The starting design was an antibody Fv directed at a KfrA N-terminal DNA-binding domain-containing protein from Burkholderiales. All structures and binding effects described here came from computational prediction, and none was measured.

Target sequence: MTNQYPEVLARLRTDISLTVERLHAGTSPSEIANGLLAQGLTTMEIVIVFREATGASIRDLKGFGQWWSERGVTDRDAFDSWAAKAFLQ

Starting design: VH: QVQLVQSGAEVKKPGASVKVSCKASGYSVTSGFSNWVRQAPGQGLEWMGLINAKFGTTNYAQKLQGRVTMTTDTSTSTAYMELRSLRSDDTAVYYCARPGSREKKGYWGQGTLVTVSS VL: DIQMTQSPSSLSASVGDRVTITCKASQNFFAYSGWYQQKPGKAPKRLIYSLDKLESGVPSRFSGSGSGTEFTLTISNLQPEDFATYYCQQLNIRRSTFGQGTKLEIK

Modelled complex:
Amino acid sequence: MTNQYPEVLARLRTDISLTVERLHAGTSPSEIANGLLAQGLTTMEIVIVFREATGASIRDLKGFGQWWSERGVTDRDAFDSWAAKAFLQ
Amino acid sequence: QVQLVQSGAEVKKPGASVKVSCKASGYSVTSGFSNWVRQAPGQGLEWMGLINAKFGTTNYAQKLQGRVTMTTDTSTSTAYMELRSLRSDDTAVYYCARPGSREKKGYWGQGTLVTVSS
Amino acid sequence: DIQMTQSPSSLSASVGDRVTITCKASQNFFAYSGWYQQKPGKAPKRLIYSLDKLESGVPSRFSGSGSGTEFTLTISNLQPEDFATYYCQQLNIRRSTFGQGTKLEIK
């Protein structure tokens, strides 16, 4: 698994880069996460995208699952408030 | 129509401070990060820092840490950059900029010339 | 901060030429790479975002590419309006750095 991480990052490069750009431009984390899900990314891939885009720790990423389901984020205000502390401080 | 309009040119003496304003119209200063970039005469672009008004965070270039403060006033949709303890090599055009994305256009202010001379 | 080395610092070329400008970062930075054009007396204009994506309204003769710590801007079939100064940029969520610039002059 760890030997494949560089290959995963290469596959996700565009999603990571566009996520940085969208966060800078003010797009909410929940909109970004739900958009990535609609593109067909798995939950783990979406978590990786946010980790690499923001430098968030594994501890901070554990909160991702509090509002996340197979349908993505439904309580967007709660997720975005949490994400601001976890990712955008 | 979205615009970033900056305050006018300033002439300062070494040791003084300058505060440049950047008023956003057509969108809120809390929509995205406000970046500040300067350009000395005949030189390249130098990123100074950013402020995320929505989440209250700032990040400054290492070379300017301790001399620069970036703030916003959300009631007037205006970003500010203050540079203290001015030196002659701070003479530059200072830009504010809002980054774009695929879905949101980016914008640059018109620039503010700050001249520091004795 | 990430250190960016852009080369060449200046370049002379003729209309119709193909030119390549290179930027190297001190660290591998997958997050974001972009390219800006600046003409005298004007604010910079973004041409390329996210390594290889063209900004709306930018001609297809401009292209970006790269991997690892090295990225390039290629301008094919140079036009008179392309003579300007070009800057690379890297950006993460917290910080940004510009290359020192490449002045592209008419031969």
């Amino acid at each position: 698994m760890t030997n494949q991480y560089p290959e995963v990052l290469a596959r996700l490069r565009t999603d990571i880069s566009l996520t940085v750009e969208r966060l800078h431009a003010g797009t909410s984390p929940s909109e970004i996460a739900n958009g990535l899900l609609a593109q067909g990314l798995t939950t783990m891939e979406i978590v990786i995208v946010f980790r690499e885009a923001t430098g968030a720790s594994i501890r901070d990423l554990k909160g991702f699952g509090q509002w996340w389901s197979e349908r993505g984020v439904t309580d967007r205000d709660a997720f975005d408030s949490w994400a601001a502390k976890a990712f955008l401080q | 129509q979205v615009q970033l309009v900056q305050s006018g040119a300033e002439v300062k003496k070494p040791g003084a401070s300058v505060k440049v304003s950047c008023k956003a119209s057509g969108y809120s200063v809390t929509s995205g990060f406000s970046n500040w970039v300067r350009q000395a005469p005949g030189q390249g672009l130098e990123w100074m820092g950013l402020i995320n008004a929505k989440f209250g965070t700032t990040n400054y270039a290492q070379k300017l840490q301790g001399r620069v403060t970036m703030t916003t006033d959300t009631s007037t949709s205006t970003a500010y950059m203050e540079l203290r303890s001015l030196r002659s090599d701070d003479t530059a055009v200072y830009y504010c900029a809002r980054p774009g994305s695929r879905e949101k256009k980016g914008y640059w202010g018109q620039g503010t010339l700050v001249t520091v001379s004795s | 901060d990430i250190q960016m080395t852009q080369s060449p610092s200046s370049l002379s070329a003729s209309v119709g030429d193909r030119v390549t400008i290179t930027c190297k970062a001190s660290q591998n930075f997958f997050a974001y790479s972009g390219w800006y054009q600046q003409k005298p007396g004007k604010a910079p204009k973004r041409l390329i975002y996210s390594l290889d994506k063209l900004e709306s309204g930018v001609p297809s003769r401009f292209s970006g590419s790269g991997s690892g710590t090295e990225f390039t801007l290629t301008i094919s079939n140079l036009q008179p309006e392309d003579f300007a100064t070009y800057y690379c940029q890297q950006l993460n969520i917290r910080r940004s750095t510009f290359g020192q610039g490449t002045k592209l002059e008419i031969k």

Residues are numbered sequentially along each chain; those labelled heavy or light belong to the antibody, and all others to the target. The Fv sat along the helix running from R13 to A25. Heavy F33 and P99 and light L91, N92 and I93 gathered around H24, while light D52, light R46 and heavy E103 formed salt bridges with R13, E21 and R22, respectively. This design served as the first baseline.

The substitution heavy E103->T was predicted to weaken binding. The glutamate had paired with R22 and hydrogen-bonded to T27, whereas the short, uncharged threonine kept no steady contact. These losses apparently outweighed any relief from removing a negative charge near E31.

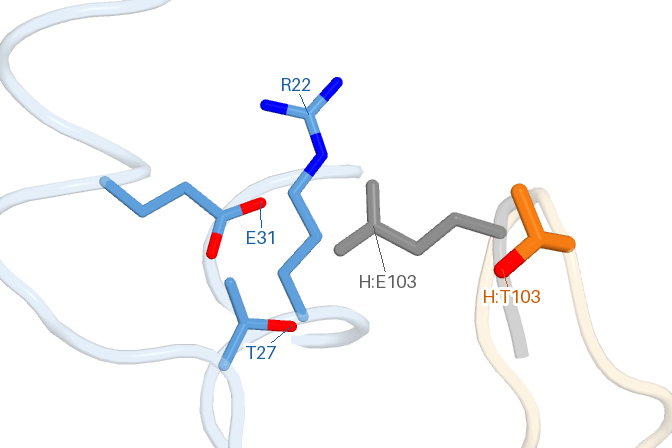
Heavy E103->T near R22, T27 and E31, with the old side chain in gray, the new one in orange and target residues in blue. These views use one predicted model apiece and draw its polar contacts as dashes; the text follows the consensus of the predictions, so the two can differ.

With heavy K104->F, the design was predicted to bind worse. The lysine had rested against A25 and hydrogen-bonded to its backbone. Phenylalanine, which has no side-chain donor, preserved neither interaction.

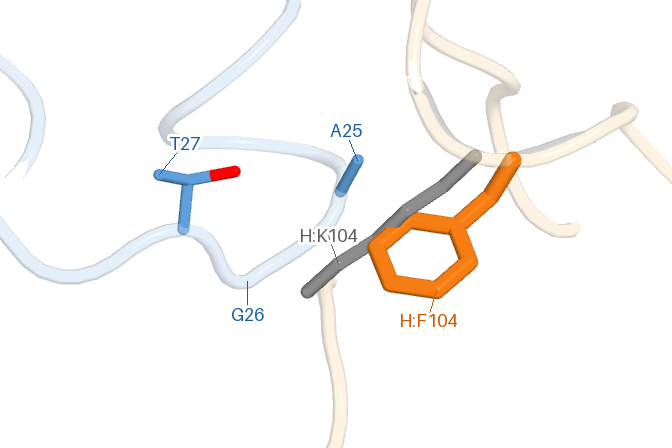
Heavy K104->F beside A25, G26 and T27.

Combining heavy R102->K, heavy K104->S and light D52->S gave a design expected to be a weaker binder. Heavy position 102 was marginal with either residue, but the two serines gave up the hydrogen bond to A25 and the salt bridge to R13. Either loss could have contributed.

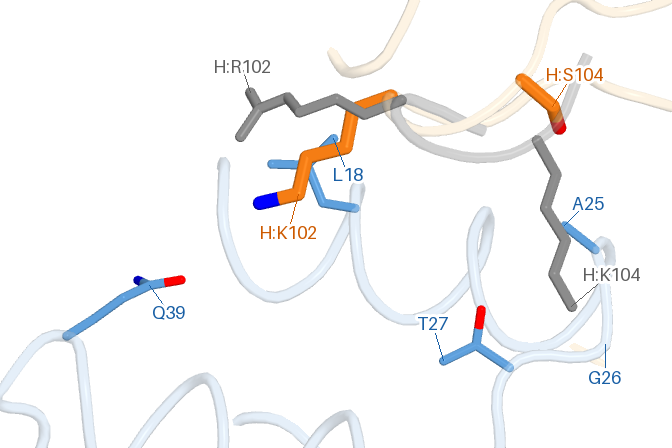
Heavy K104->S and R102->K with L18, A25, G26, T27 and Q39.

Heavy G100->A together with light Y32->D was predicted to be deleterious. The alanine, like the glycine, only grazed the target. The aspartate engaged S17, V20 and E21 more than the tyrosine had, but placed a negative charge beside E21, a plausible source of repulsion.

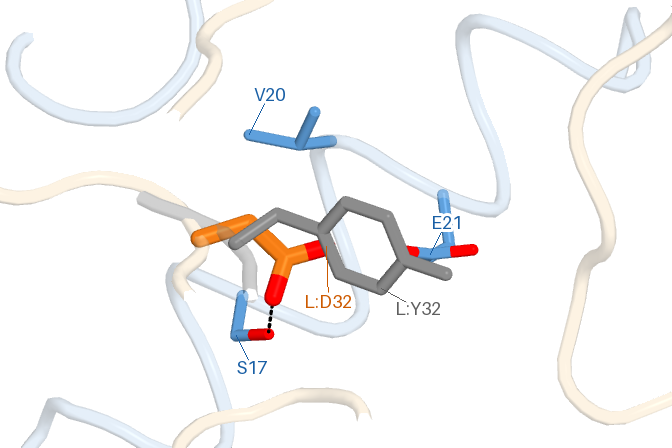
Light Y32->D next to S17, V20 and E21.

The design carrying heavy F33->V was predicted to bind more tightly and became the baseline. Valine retained both the packing against H24 and the main-chain hydrogen bond to it. The pose shifted, bringing heavy K54 against G26 and moving heavy F55 from A84 toward L23 and G26, although the salt bridge from heavy E103 to R22 was lost. The smaller side chain may have let the heavy chain settle more favorably around the end of the helix.

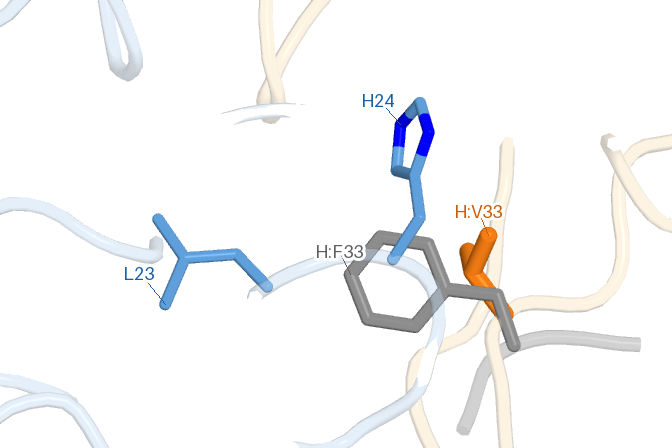
Heavy F33->V with L23 and H24.

Light R94->K was predicted to bind far more weakly than this baseline. Lysine kept the hydrogen bond to the Q89 backbone but lost the arginine's packing against T54, and heavy F55 withdrew from L23 and G26. Since the charge was unchanged, the broad, flat guanidinium group probably mattered.

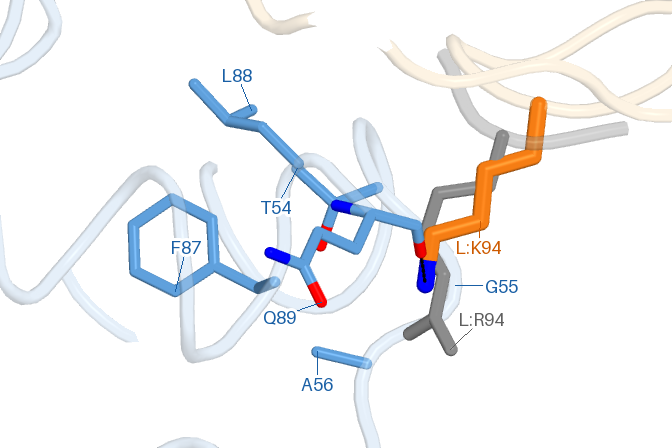
Light R94->K among T54, G55, A56, F87, L88 and Q89.

Pairing heavy F55->Y with heavy S101->V was predicted to make binding much worse. The phenylalanine had covered L23, the stretch from G26 to P29, and L88, while the tyrosine met only A84 and L88. The valine lay against A25 instead of E21, and neighboring heavy R102 lost its contacts with S17, L18 and E21. With two loops disturbed, neither substitution could be singled out.

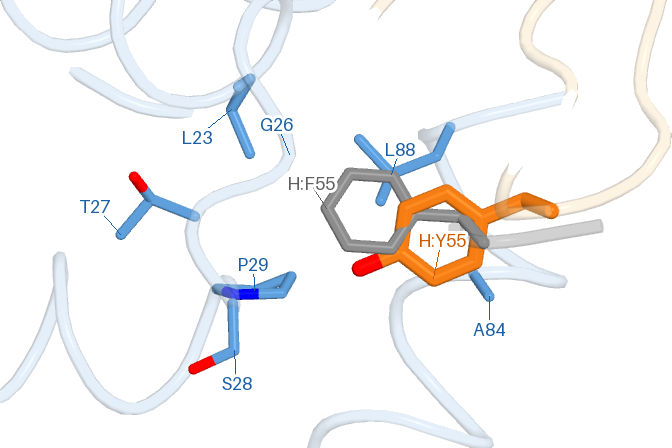
Heavy F55->Y with L23, G26 to P29, A84 and L88.

Heavy F55->K with light L51->Y was expected to yield a weaker binder. The tyrosine added S17 to the leucine's contact with R13, but the lysine only brushed L88, and the shifted pose separated heavy V33 from H24. A charged side chain was probably ill suited to the largely nonpolar patch that phenylalanine had occupied.

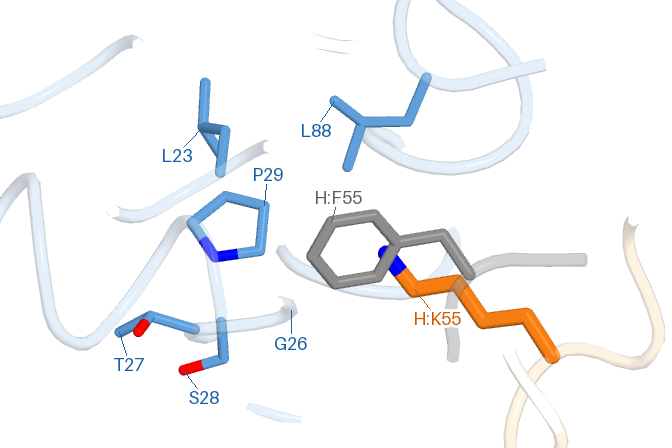
Heavy F55->K with L23, G26 to P29 and L88.

For heavy S31->D, the prediction was weaker binding. The serine had lightly touched H24 and A25, and the aspartate made no lasting contact. The cost may have been indirect, as heavy V33 lost its main-chain bond to H24 and heavy K54 and F55 left G26 and L23, respectively.

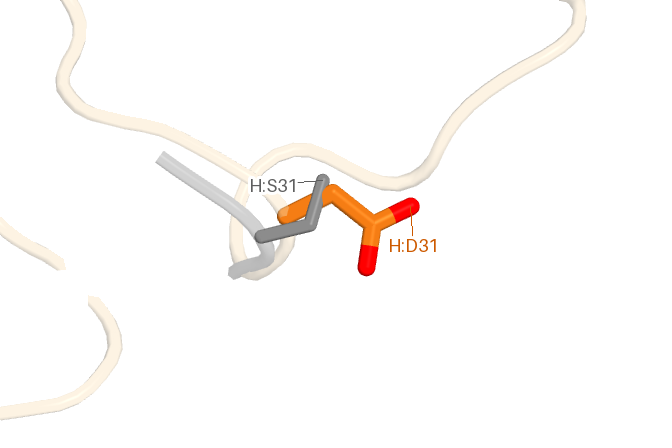
Heavy S31->D, with the old binder laid onto the new pose and no target residue close enough to draw.

Introducing heavy T57->M and light I93->Y was predicted to be beneficial, and both were carried into the baseline. Methionine kept the contact with Q89 but not with L88. Tyrosine preserved the isoleucine's packing against L23, H24 and T54 and its main-chain bond to A53, while adding packing against L88 and hydrogen bonds involving H24 and the L88 backbone. A large ring with a polar tip appeared to suit this site, although the two substitutions were not separated.

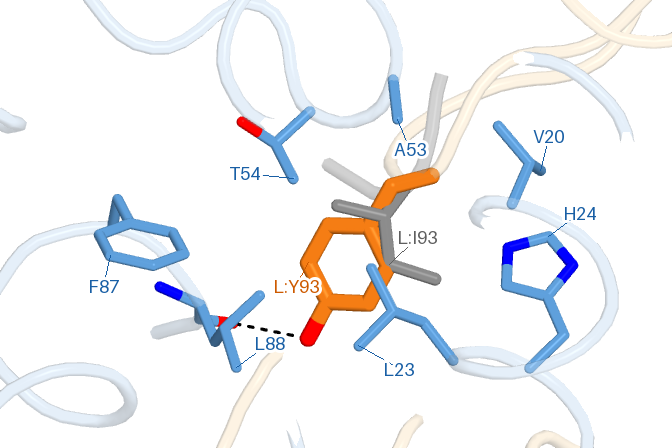
Light I93->Y among V20, L23, H24, A53, T54, F87 and L88.

Light F30->Y was predicted to be neutral and was not retained. Both rings lay against L9, and the added hydroxyl found no steady partner.

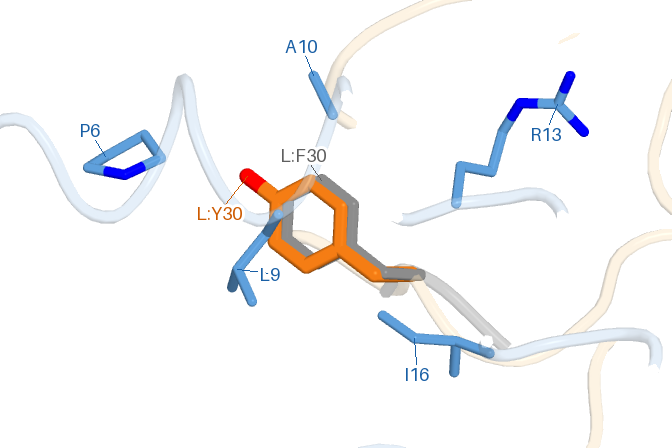
Light F30->Y near P6, L9, A10, R13 and I16.

A design with light Y93->N was predicted to bind far worse. Asparagine still reached L23 and T54 and bonded to the F87 backbone, but lost the tyrosine's interactions with H24, A53 and L88. Heavy V33 also lost its bond to H24. Polarity alone seemed unable to replace the ring's bulk.

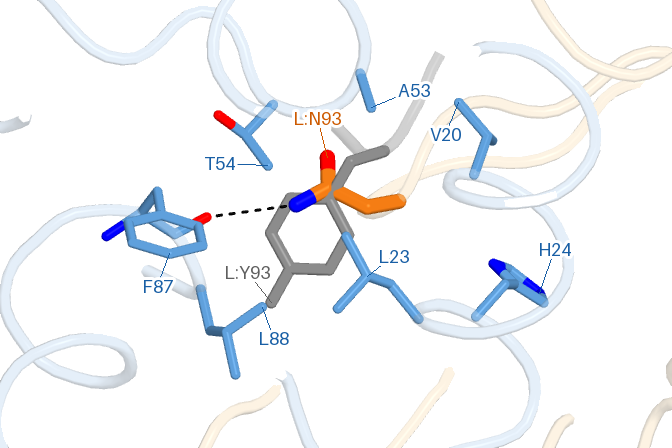
Light Y93->N among V20, L23, H24, A53, T54, F87 and L88.

Heavy N52->R, heavy S101->D and light L91->G together were expected to produce a much weaker binder. The arginine gained a hydrogen bond to the L23 backbone, but the aspartate lay against the acidic E21 and the glycine removed the leucine's packing against V20. The pose shifted and heavy V33 left H24, a disruption that could not be assigned to one substitution.

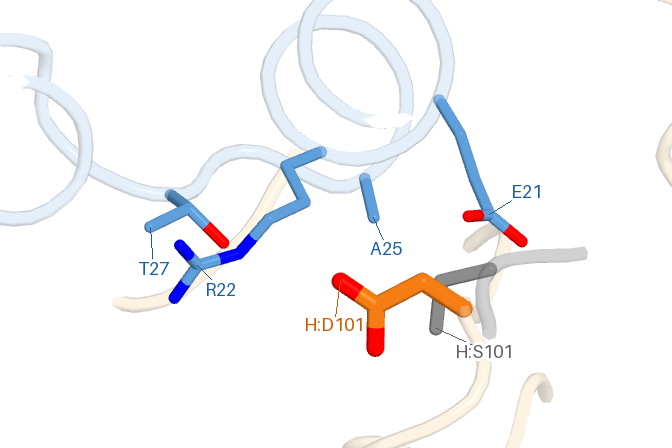
Heavy S101->D with E21, R22, A25 and T27.

Binding was predicted to be weaker with heavy F55->G and light A31->P. Proline turned slight contacts into packing against I16 and V20 and a backbone hydrogen bond with S17. Glycine, however, abandoned P29, A84 and L88, which probably cost more than the proline supplied.

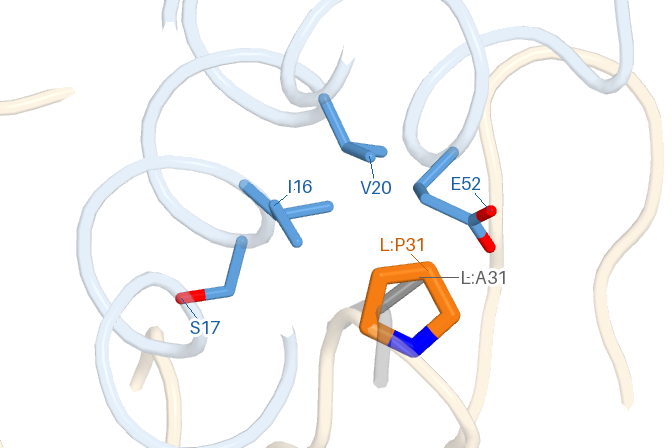
Light A31->P beside I16, S17, V20 and E52.

On its own, light N92->S was predicted to be strongly deleterious. The asparagine had only skimmed V20, H24 and A53, and the serine gained a backbone hydrogen bond with H24, so the local contacts did not explain the result. Elsewhere, heavy V33 and K54 lost their bonds to H24 and G26, respectively.

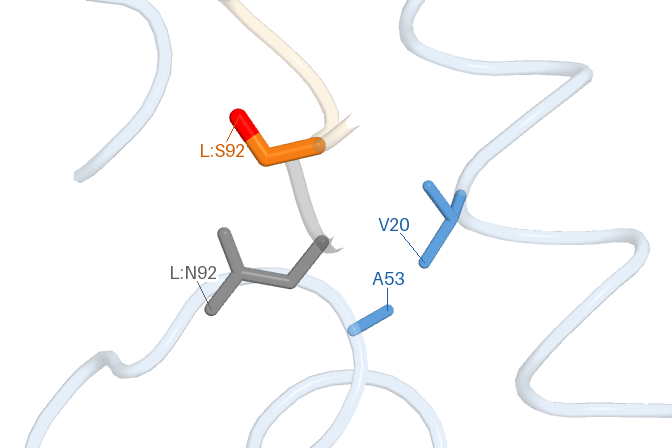
Light N92->S near V20 and A53.

The combination of heavy P99->N and light Y49->R was predicted to bind more weakly. Asparagine remained against H24, and arginine added a salt bridge to the tyrosine's contact with E21. Because light R46 already paired with E21, a second cation may have added little, while replacing proline may have loosened the heavy-chain loop.

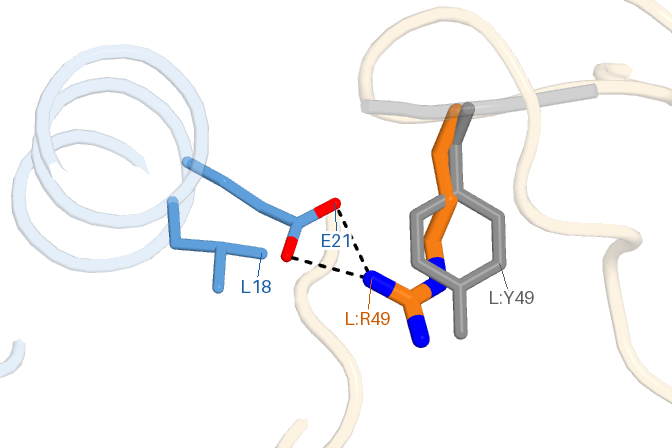
Light Y49->R with L18 and E21.

With light F30->V, L51->F and N92->S, the design was predicted to bind better, and all three were kept. Valine relinquished L9, but adjacent light F29 moved against L9 and I16. The new phenylalanine lay across R13 and S17, where leucine had hardly reached R13. Serine again made its backbone bond with H24, but this time heavy V33 kept its own, and heavy N35 added another hydrogen bond to H24. Given the serine's earlier outcome, its effect seemed to depend on the accompanying substitutions, or to be outweighed by them.

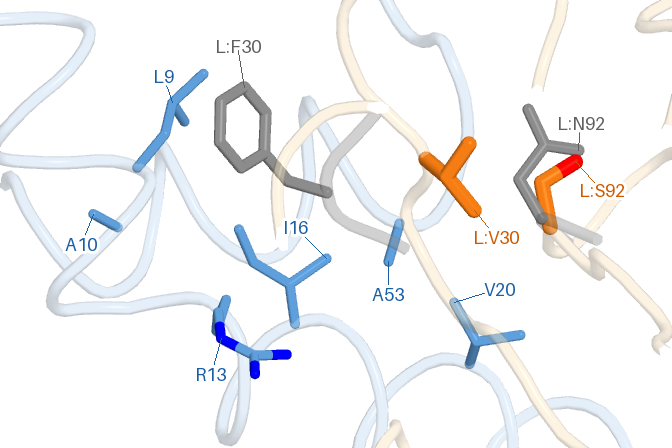
Light N92->S and F30->V with L9, A10, R13, I16, V20 and A53.

This design was the best overall, with a confidently modelled interface and far tighter predicted binding than the start. It carried heavy F33->V and T57->M and light F30->V, L51->F, N92->S and I93->Y.

Final design: VH: QVQLVQSGAEVKKPGASVKVSCKASGYSVTSGVSNWVRQAPGQGLEWMGLINAKFGMTNYAQKLQGRVTMTTDTSTSTAYMELRSLRSDDTAVYYCARPGSREKKGYWGQGTLVTVSS VL: DIQMTQSPSSLSASVGDRVTITCKASQNFVAYSGWYQQKPGKAPKRLIYSFDKLESGVPSRFSGSGSGTEFTLTISNLQPEDFATYYCQQLSYRRSTFGQGTKLEIK

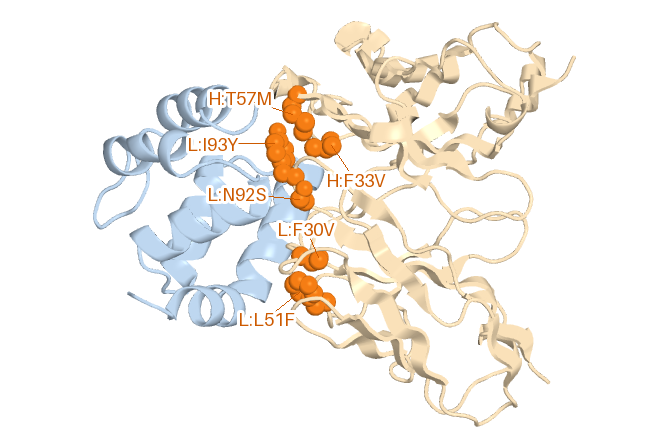
The final complex, with the target in pale blue, the binder in pale orange and side chains differing from the start as orange spheres.

Taken together, the predictions favored a binder centered on H24, with valine rather than phenylalanine at heavy 33 and its main-chain bond intact; every design that lost this bond was predicted to bind worse. They favored tyrosine at light 93 against L23, T54 and L88, arginine at light 94 near T54 and the C-terminus, and phenylalanine at heavy 55 against P29, A84 and L88. Along the helix, the best design placed aromatic rings against L9, R13, I16 and S17, light L91 against V20, light R46 opposite E21, heavy E103 opposite R22 and heavy K104 at the A25 backbone. The predictions argued against shortening these side chains, replacing heavy F55 or bringing acidic residues near E21, although some of that evidence came from combined substitutions. New hydrogen bonds or salt bridges did not by themselves improve predicted binding, particularly when the contacts around H24 were disturbed.